# Designing a minibinder against a bacterial VOC domain-containing protein

Target, a bacterial VOC domain-containing protein: MSVKAIPDGYHSITPYLIVKDGNAAIKFYQSAFSAEIILVLNTPDGGVAHAEIKIGDSHIMLAEEYMDMDFVSPETLGGAGLSLMLYLDDVDLAFAQAIAAGGLELKAVADQFYGDRAGTLKDPFGHVWTLGTHIEDLTEDQIKQRMMAEFS

Starting binder: SLFKRALREARKVAREEFLEFFKKQGFTKFLDAGDDFSGLTEEEQEKPIKAMAAYHPGAMRRIILKAQQ

The predicted pose of the binder on its target:
Amino acid sequence: MSVKAIPDGYHSITPYLIVKDGNAAIKFYQSAFSAEIILVLNTPDGGVAHAEIKIGDSHIMLAEEYMDMDFVSPETLGGAGLSLMLYLDDVDLAFAQAIAAGGLELKAVADQFYGDRAGTLKDPFGHVWTLGTHIEDLTEDQIKQRMMAEFS
Amino acid sequence: SLFKRALREARKVAREEFLEFFKKQGFTKFLDAGDDFSGLTEEEQEKPIKAMAAYHPGAMRRIILKAQQ
């Protein structure tokens, strides 16, 4: 068996992000999340027809808008239709890095009742990211106890 | 240019693997073009690439890597 159903470097789900300015987005993800460029195809006018980057252990595809397929950016929609969770070793450093690169803080980094230290930002292209570091392994009962204490 | 080489690779993949799909999408000029694509406008060259990326994102890595040599 020489063919893998899931190619090396990929997982079952790969995000395909749509932005207005693909080159600016790639630069931002490199600065904010230490993204590595896997490949980029620019159109003759310099825009991005298709790109792939790697953040942590995960590949992300991205392209500029293509309305024929309803590839529409959050900037055009006025909001994002999904958000992304990015786990990493040190969320305090990573979140500060992303804000310094141009991210907009939506929720400050804090210890959450579910055992993650996490914060949420919006990138300059309208995509929403929660960055987190898992800091405690909690049982279902421990989480329920914390939820009742926090929300009561 | 990298874009033109990617166009040639995309046309090859479209003809070999996705011929009926690309015909139905209205890309007959692209499928039948010469290697310089001189009979196509810039938009007519860009749309097949964007369609390949949107409908067959898994093919784009091979197309781009082969175009890069």

All structures and binding outcomes here are computed predictions, with no experimental measurements behind them.

## Helix 3 and the loop before it

What happens when the starting binder takes the mutation Ile49Arg?

Prediction: The mutant scores far below the start, which remains the working design. Ile49, in helix 3, rests against the target's Leu41, whereas the arginine mutant cannot be placed reliably on the target. A long, charged side chain probably makes a poor substitute in this hydrophobic pairing.

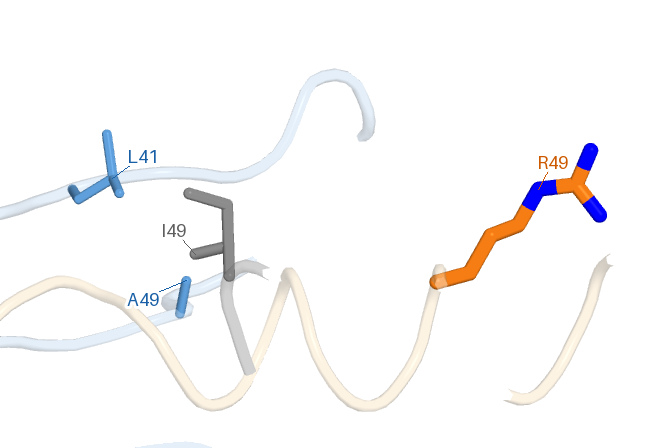
Ile49Arg overlaid on the earlier pose near target Leu41 and Ala49, with the old side chain gray, the new one orange and target residues blue. These views use one predicted model apiece and draw its polar contacts as dashes; the text follows the consensus of the predictions, so the two can differ.

What does Gly39Asp do in the binder's loop?

Prediction: It brings a large predicted gain and becomes the working design. Neither residue makes a lasting contact with the target, but elsewhere binder Phe21, Ala51 and Arg61 now reach target Met69, Tyr66 and Glu52, respectively. Aspartate is less flexible than glycine and might steady the loop, although the contacts do not establish a cause.

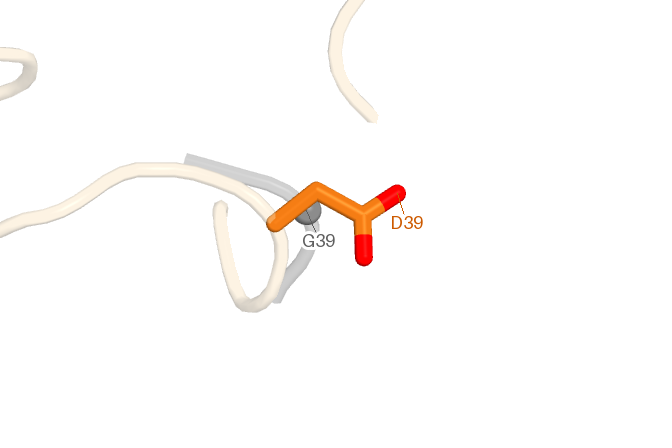
Gly39Asp, with no target residue near enough to be drawn.

How does the binder respond to Phe18His+Gln25Lys+Lys50Arg?

Prediction: This mutant comes out ahead, and all three mutations join the working design. In helix 1, position 18 stays off the interface and position 25 gives up a faint touch on target Met69. In helix 3, Arg50 keeps the lysine's contact with target Tyr66, adds Ala49 and hydrogen-bonds to the backbone of target Glu64.

Binder Glu46 also shifts from target Pro44 and the like-charged Asp45 toward Tyr66, while binder Lys47 and Glu43 approach target Asp68. Arginine's broad, hydrogen-bonding tip offers a plausible explanation, but its share of the gain is not isolated.

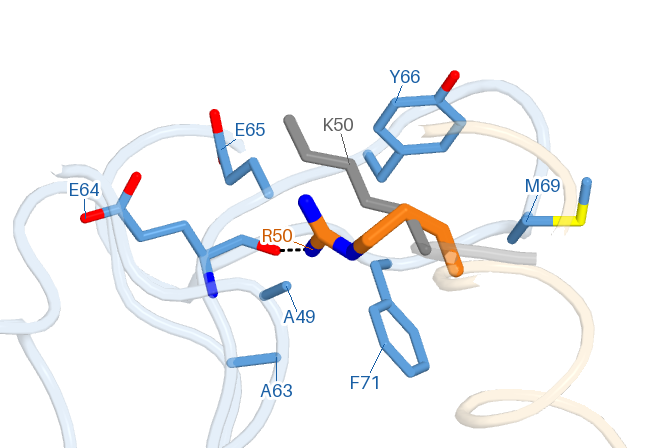
Lys50Arg with nearby target residues, including Ala49, Glu64 and Tyr66.

What follows from shortening an acidic side chain in helix 3 with Glu46Asp?

Prediction: The mutation is computed to be strongly unfavorable and is dropped. Glu46 lies against target Thr43 and Tyr66, while aspartate only grazes Thr43 and Pro44. Binder Lys47 also loses its packing on target Asp68 and Met69. Since the charge is unchanged, glutamate's extra reach seems to matter, perhaps along with its greater preference for helices.

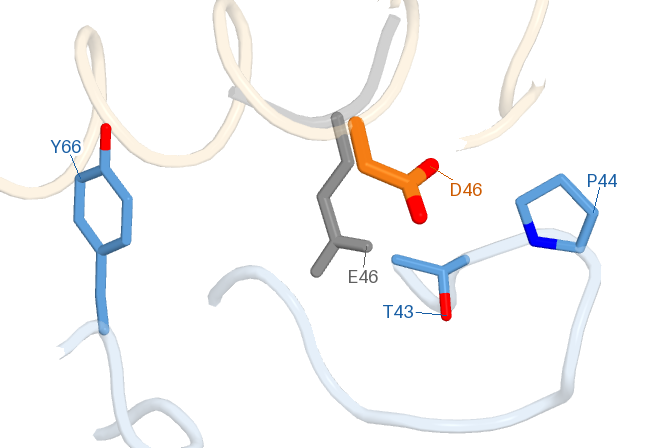
Glu46Asp beside target Thr43, Pro44 and Tyr66.

## The faces of helices 3 and 4

How does Phe37Asp+Ala51Val+Met60Phe compare with the working design?

Prediction: It falls far behind and is not kept. Loop position 37 has no stable target contact either way, and Val51 touches target Met69 as alanine does. In helix 4, Phe60 adds target Leu41 to the methionine's contact with His50. However, binder Lys47 and Ala54 both come away from target Met69. The added bulk may unseat helix 3, or losing Phe37 may weaken the binder's own fold.

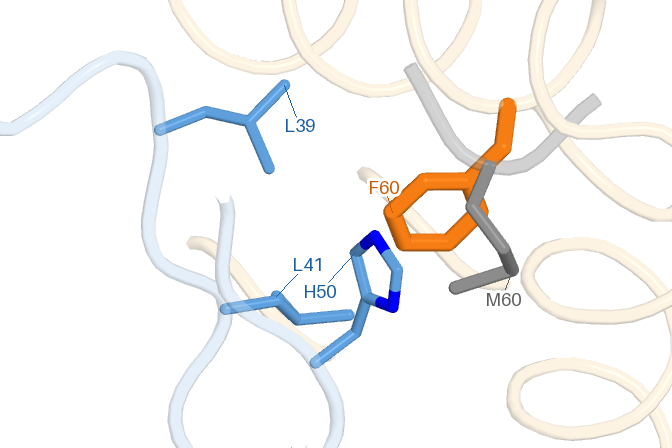
Met60Phe beside target Leu39, Leu41 and His50.

What is the effect of Phe3Trp+Arg50Phe+Ala54Ile?

Prediction: The result is a predicted loss, so the working design stands. Trp3, in helix 1, adds target Leu41 to the contacts with Thr43 and Pro44, and Ile54 meets target Met69 and Phe71 just as alanine does. Phe50 keeps target Ala49 and Tyr66 and gains Phe71, but cannot make arginine's hydrogen bond. Binder Glu42 and Glu46 also end up near target Asp45. The lost bond and the repulsion may outweigh the extra hydrophobic contact.

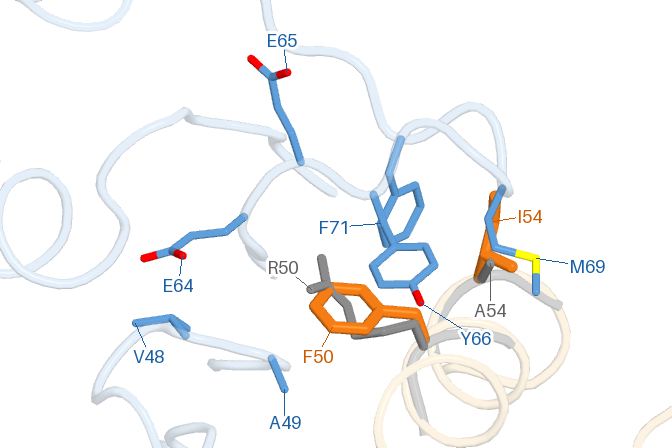
Arg50Phe and Ala54Ile among target residues including Glu64, Tyr66, Met69 and Phe71.

Where does Phe3Leu+Ala51Leu+Arg61Tyr leave the binder?

Prediction: It scores below the working design and is set aside. The smaller Leu3 retains target Pro44 but loses Thr43, while Leu51 still touches only target Met69. In helix 4, Tyr61 adds target Ile38 to the arginine's contact with Leu39. Binder Lys47 no longer leans on target Asp68. Thinner coverage at position 3 could contribute, but the three mutations cannot be judged separately.

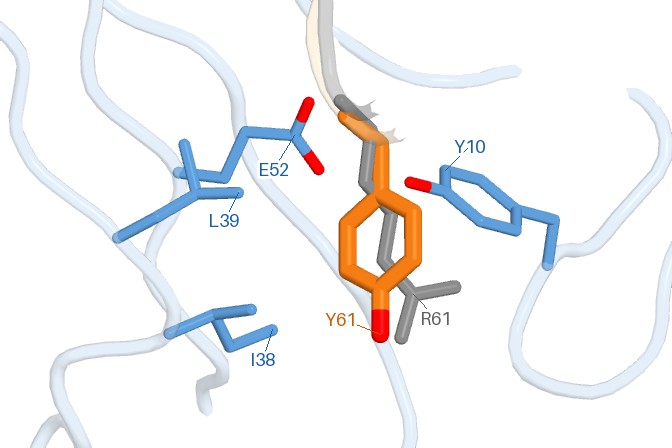
Arg61Tyr near target Tyr10, Ile38, Leu39 and Glu52.

What does trimming one carbon with Ile64Val do in helix 4?

Prediction: The two designs score about level, and the working design keeps isoleucine. Ile64 touches target Leu39, Leu41 and His50, and valine holds on to both leucines. Elsewhere, binder Tyr55 settles against target Met69 and Arg61 hydrogen-bonds to target Tyr10. Covering the leucines appears to be the main job of position 64.

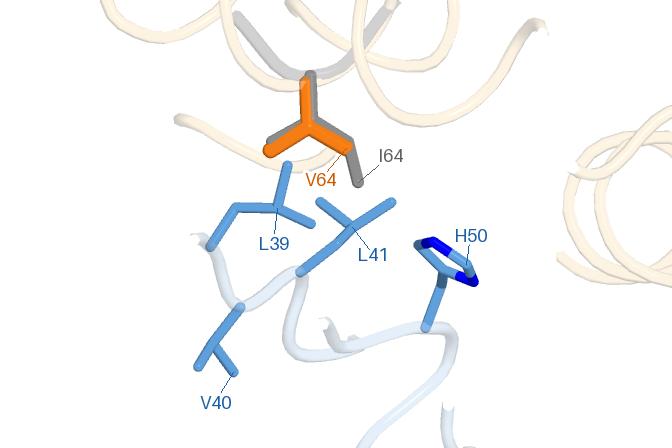
Ile64Val beside target Leu39, Val40, Leu41 and His50.

And what about Ile64Lys at the same position?

Prediction: Lysine produces a large predicted loss and is discarded. It hydrogen-bonds to the backbone of target Val40 and still touches Leu41, but gives up Leu39 and His50. Binder Leu2 also loses target Leu41. Read alongside the valine mutant, this suggests that a hydrogen bond cannot compensate for putting a charge on this greasy patch.

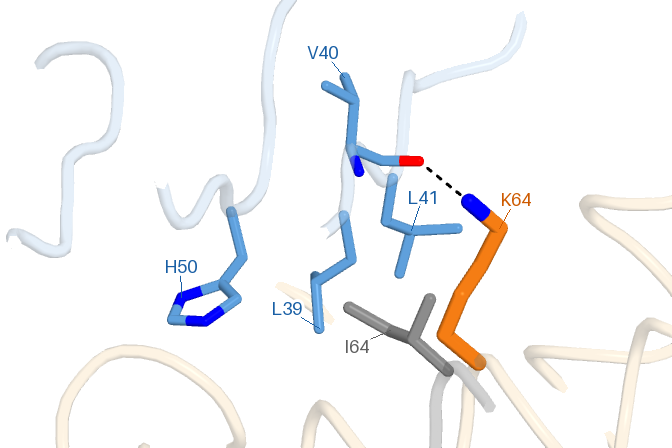
Ile64Lys beside target Leu39, Val40, Leu41 and His50.

## Where the binder meets the target's loops

How does Lys47Met+Arg50Tyr+Ile64Asn fare?

Prediction: The combination is computed to be highly unfavorable and is left behind. No dependable bound structure emerges, so only the old contacts can guide us. The mutations remove Lys47's salt bridge to target Asp68, replace the arginine that bonds to target Glu64, and put a polar group where Ile64 covers the target's leucines. Any of these could be costly.

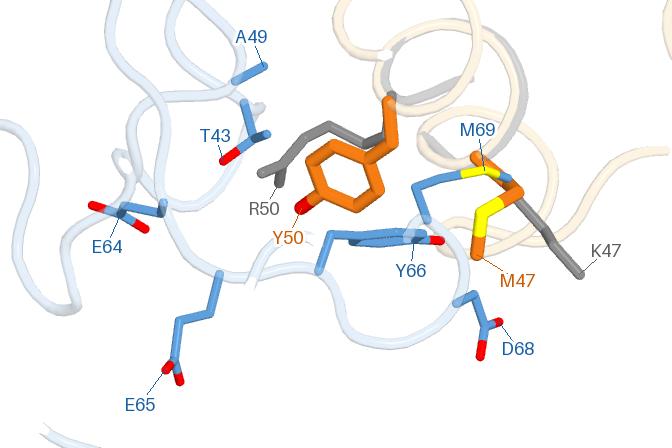
Arg50Tyr and Lys47Met overlaid on the earlier pose, near target Glu64, Tyr66, Asp68 and Met69.

What comes of Glu46Phe+Pro57Glu+Leu65Phe?

Prediction: This mutant scores well below the working design and is not adopted. Its position on the target is uncertain. In the working design, Glu46 meets target Thr43 and Tyr66, while in helix 4, Pro57 sits on target Tyr16 and Met61 and Leu65 on target Leu39. Exchanging proline's compact ring for a charge is one possible problem, and crowding by the phenylalanines is another.

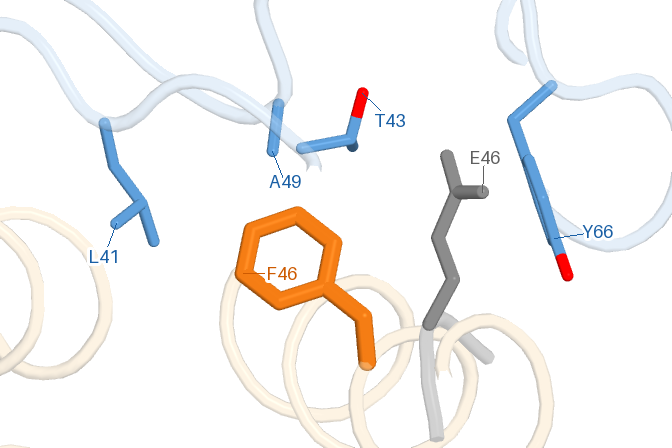
Glu46Phe overlaid on the earlier pose, near target Leu41, Thr43, Ala49 and Tyr66.

How does the interface take Leu2Phe+Tyr55Trp+Arg61Pro?

Prediction: A large predicted loss leaves the working design in place. Phe2, in helix 1, keeps target Leu41, Pro61 keeps target Leu39, and Trp55, in helix 3, firms up a marginal contact with target Met69. Binder Arg50 gains a salt bridge to target Glu64, but binder Glu46 and Lys47 both leave target Tyr66. Proline lacks a backbone hydrogen-bond donor and may distort helix 4, though it is not tested alone.

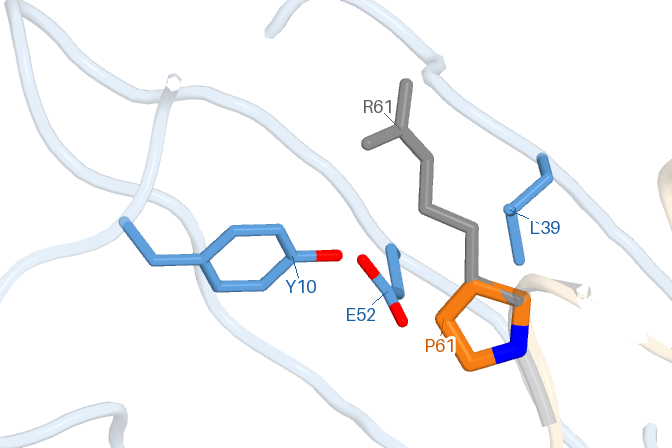
Arg61Pro near target Tyr10, Leu39 and Glu52.

What changes with Leu2Phe+Glu43Lys+Ala54Ser?

Prediction: The mutant comes out far behind and is not carried forward. Phe2 again touches target Leu41, and Ser54 brings a polar hydroxyl to alanine's place against target Met69 and Phe71. Lys43, in helix 3, removes a like-charge pairing with target Asp68 but forms no lasting contact of its own. Binder Glu46 and Lys47 again lose target Tyr66, and Lys47 loses its packing on Asp68 too. Both Leu2Phe mutants do poorly, which casts suspicion on that mutation without convicting it.

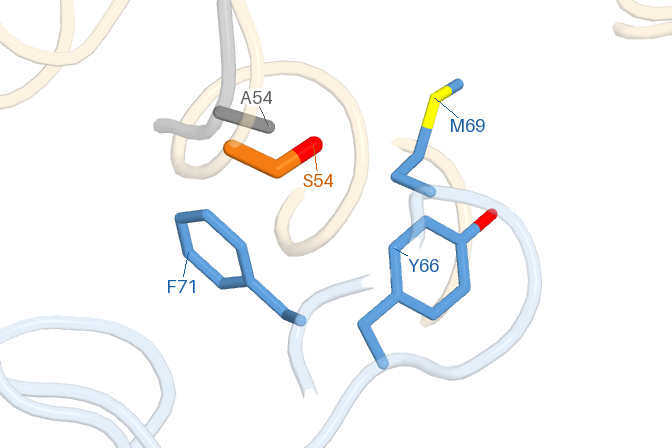
Ala54Ser beside target Tyr66, Met69 and Phe71.

What does exchanging one positive side chain for another, Lys47Arg, do?

Prediction: There is essentially no predicted change, and lysine stays. Both residues lie along target Tyr66 and Met69 and form a salt bridge with target Asp68, although arginine packs less against that aspartate. A long side chain ending in a positive charge seems sufficient here.

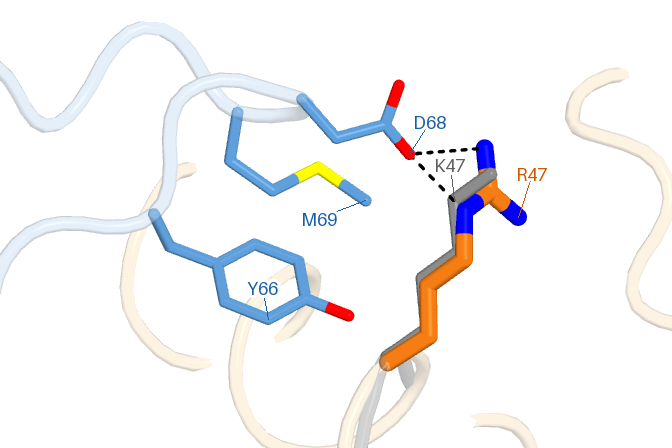
Lys47Arg beside target Tyr66, Asp68 and Met69.

## The target's strand surface

How does Ala53Leu+Tyr55Met+Arg61Leu perform?

Prediction: It is computed to be much less favorable, and the working design is unchanged. The mutant has no trustworthy pose. Before mutation, Ala53 in helix 3 lightly brushes target Tyr16, His50 and Phe71, Tyr55 skims target Met69, and Arg61 rests on target Leu39. Leucine may be too large for position 53, but the other mutations could also be responsible.

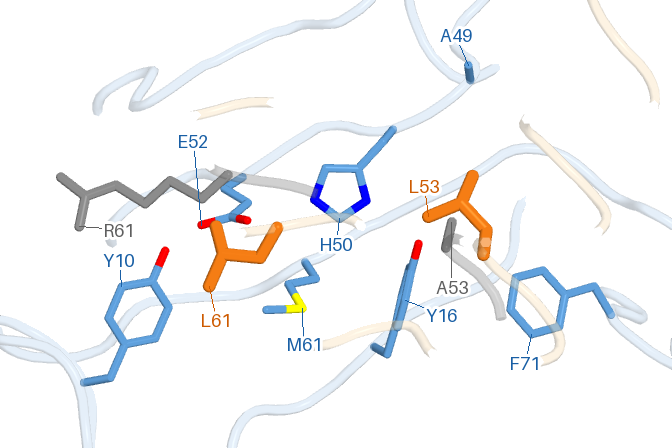
Ala53Leu and Arg61Leu near target residues including Tyr10, Tyr16, His50, Glu52 and Phe71.

What is the outcome of Phe3Ile+Ala53Phe+Leu65Gln?

Prediction: The mutant shows a steep predicted loss and is dropped. Its binding mode is also unresolved. It replaces the ring that covers target Thr43 and Pro44, puts a polar residue where Leu65 meets target Leu39, and enlarges position 53 still further. Crowding there is plausible, but again cannot be separated from the rest.

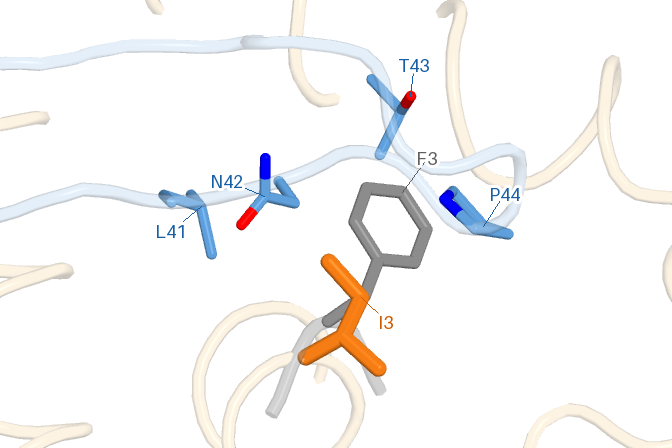
Phe3Ile beside target Leu41, Asn42, Thr43 and Pro44.

What does Ala53Val do on its own?

Prediction: It scores far below the working design, so alanine is retained. Valine presses on target Tyr16 and Phe71, which alanine only brushes, but binder Arg50 loses target Ala49 and Pro57 loses target Met61. Even a modest increase in size seems to prop the binder away from the surface, consistent with the leucine and phenylalanine mutants. Valine's weaker helix preference may add to the cost.

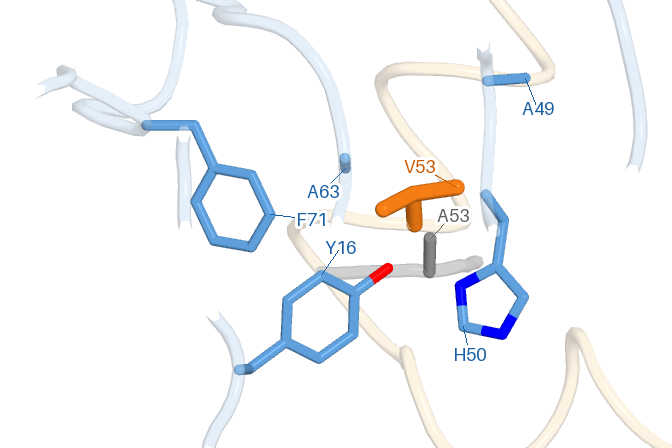
Ala53Val among target Tyr16, Ala49, His50, Ala63 and Phe71.

How does Leu65Tyr affect helix 4?

Prediction: The mutation is computed to be roughly neutral and is not taken up. Leu65 touches target Leu39, whereas tyrosine has no consistent partner. Binder Tyr55 and Arg61 pick up contacts with target Met69 and Tyr10, respectively. Position 65 appears peripheral, or those new contacts offset its loss.

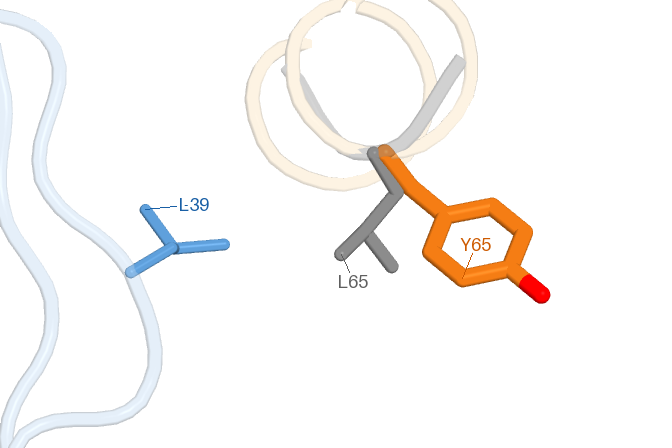
Leu65Tyr beside target Leu39.

## What this target wants from a binder

The best design carries Phe18His+Gln25Lys+Gly39Asp+Lys50Arg and scores far above the start, with a confidently predicted interface.

Final binder: SLFKRALREARKVAREEHLEFFKKKGFTKFLDAGDDFSDLTEEEQEKPIRAMAAYHPGAMRRIILKAQQ

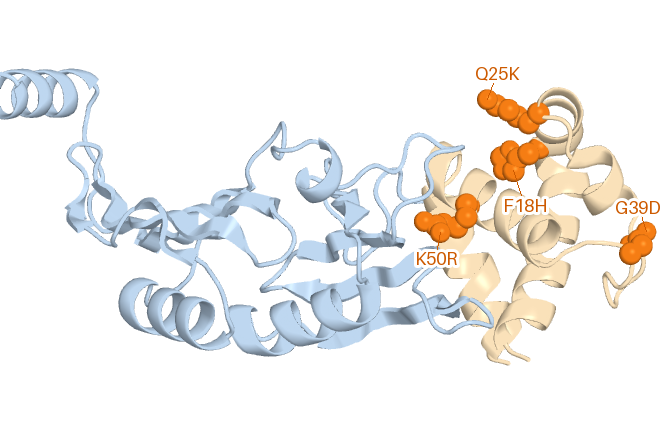
The whole final complex, with the target pale blue, the binder pale orange and side chains that differ from the start as orange spheres.

The predictions favor hydrophobic cover for the target's Leu39 and Leu41. Binder Leu2, Ala6 and Ile64 supply it, with Arg61 and Leu65 also resting on Leu39. Valine serves about as well at binder position 64, and position 65 accepts tyrosine, but a positive charge at 49 or 64 is strongly disfavored. Nearby, binder Phe3 covers target Thr43 and Pro44, Met60 meets target His50, and Pro57 sits on target Tyr16 and Met61. Those three are changed only in combinations, so their requirements are less certain.

Along the target's loop from Glu65 to Phe71, the predictions favor long, charged side chains on helix 3. Binder position 46 prefers glutamate to aspartate, and position 47 takes lysine or arginine to pair with target Asp68. Arg50 lies on target Tyr66 and bonds to the backbone of Glu64, though its benefit is seen only in combination.

Small residues suit the close approach: alanine at binder position 53 and, on weaker evidence, at 51 and 54 against target Met69 and Phe71. Aspartate is strongly favored over glycine at binder loop position 39 despite making no steady contact. Overall, the predictions argue against adding bulk where helix 3 already lies close, charging the leucine patch, or gaining one contact at the expense of its neighbors.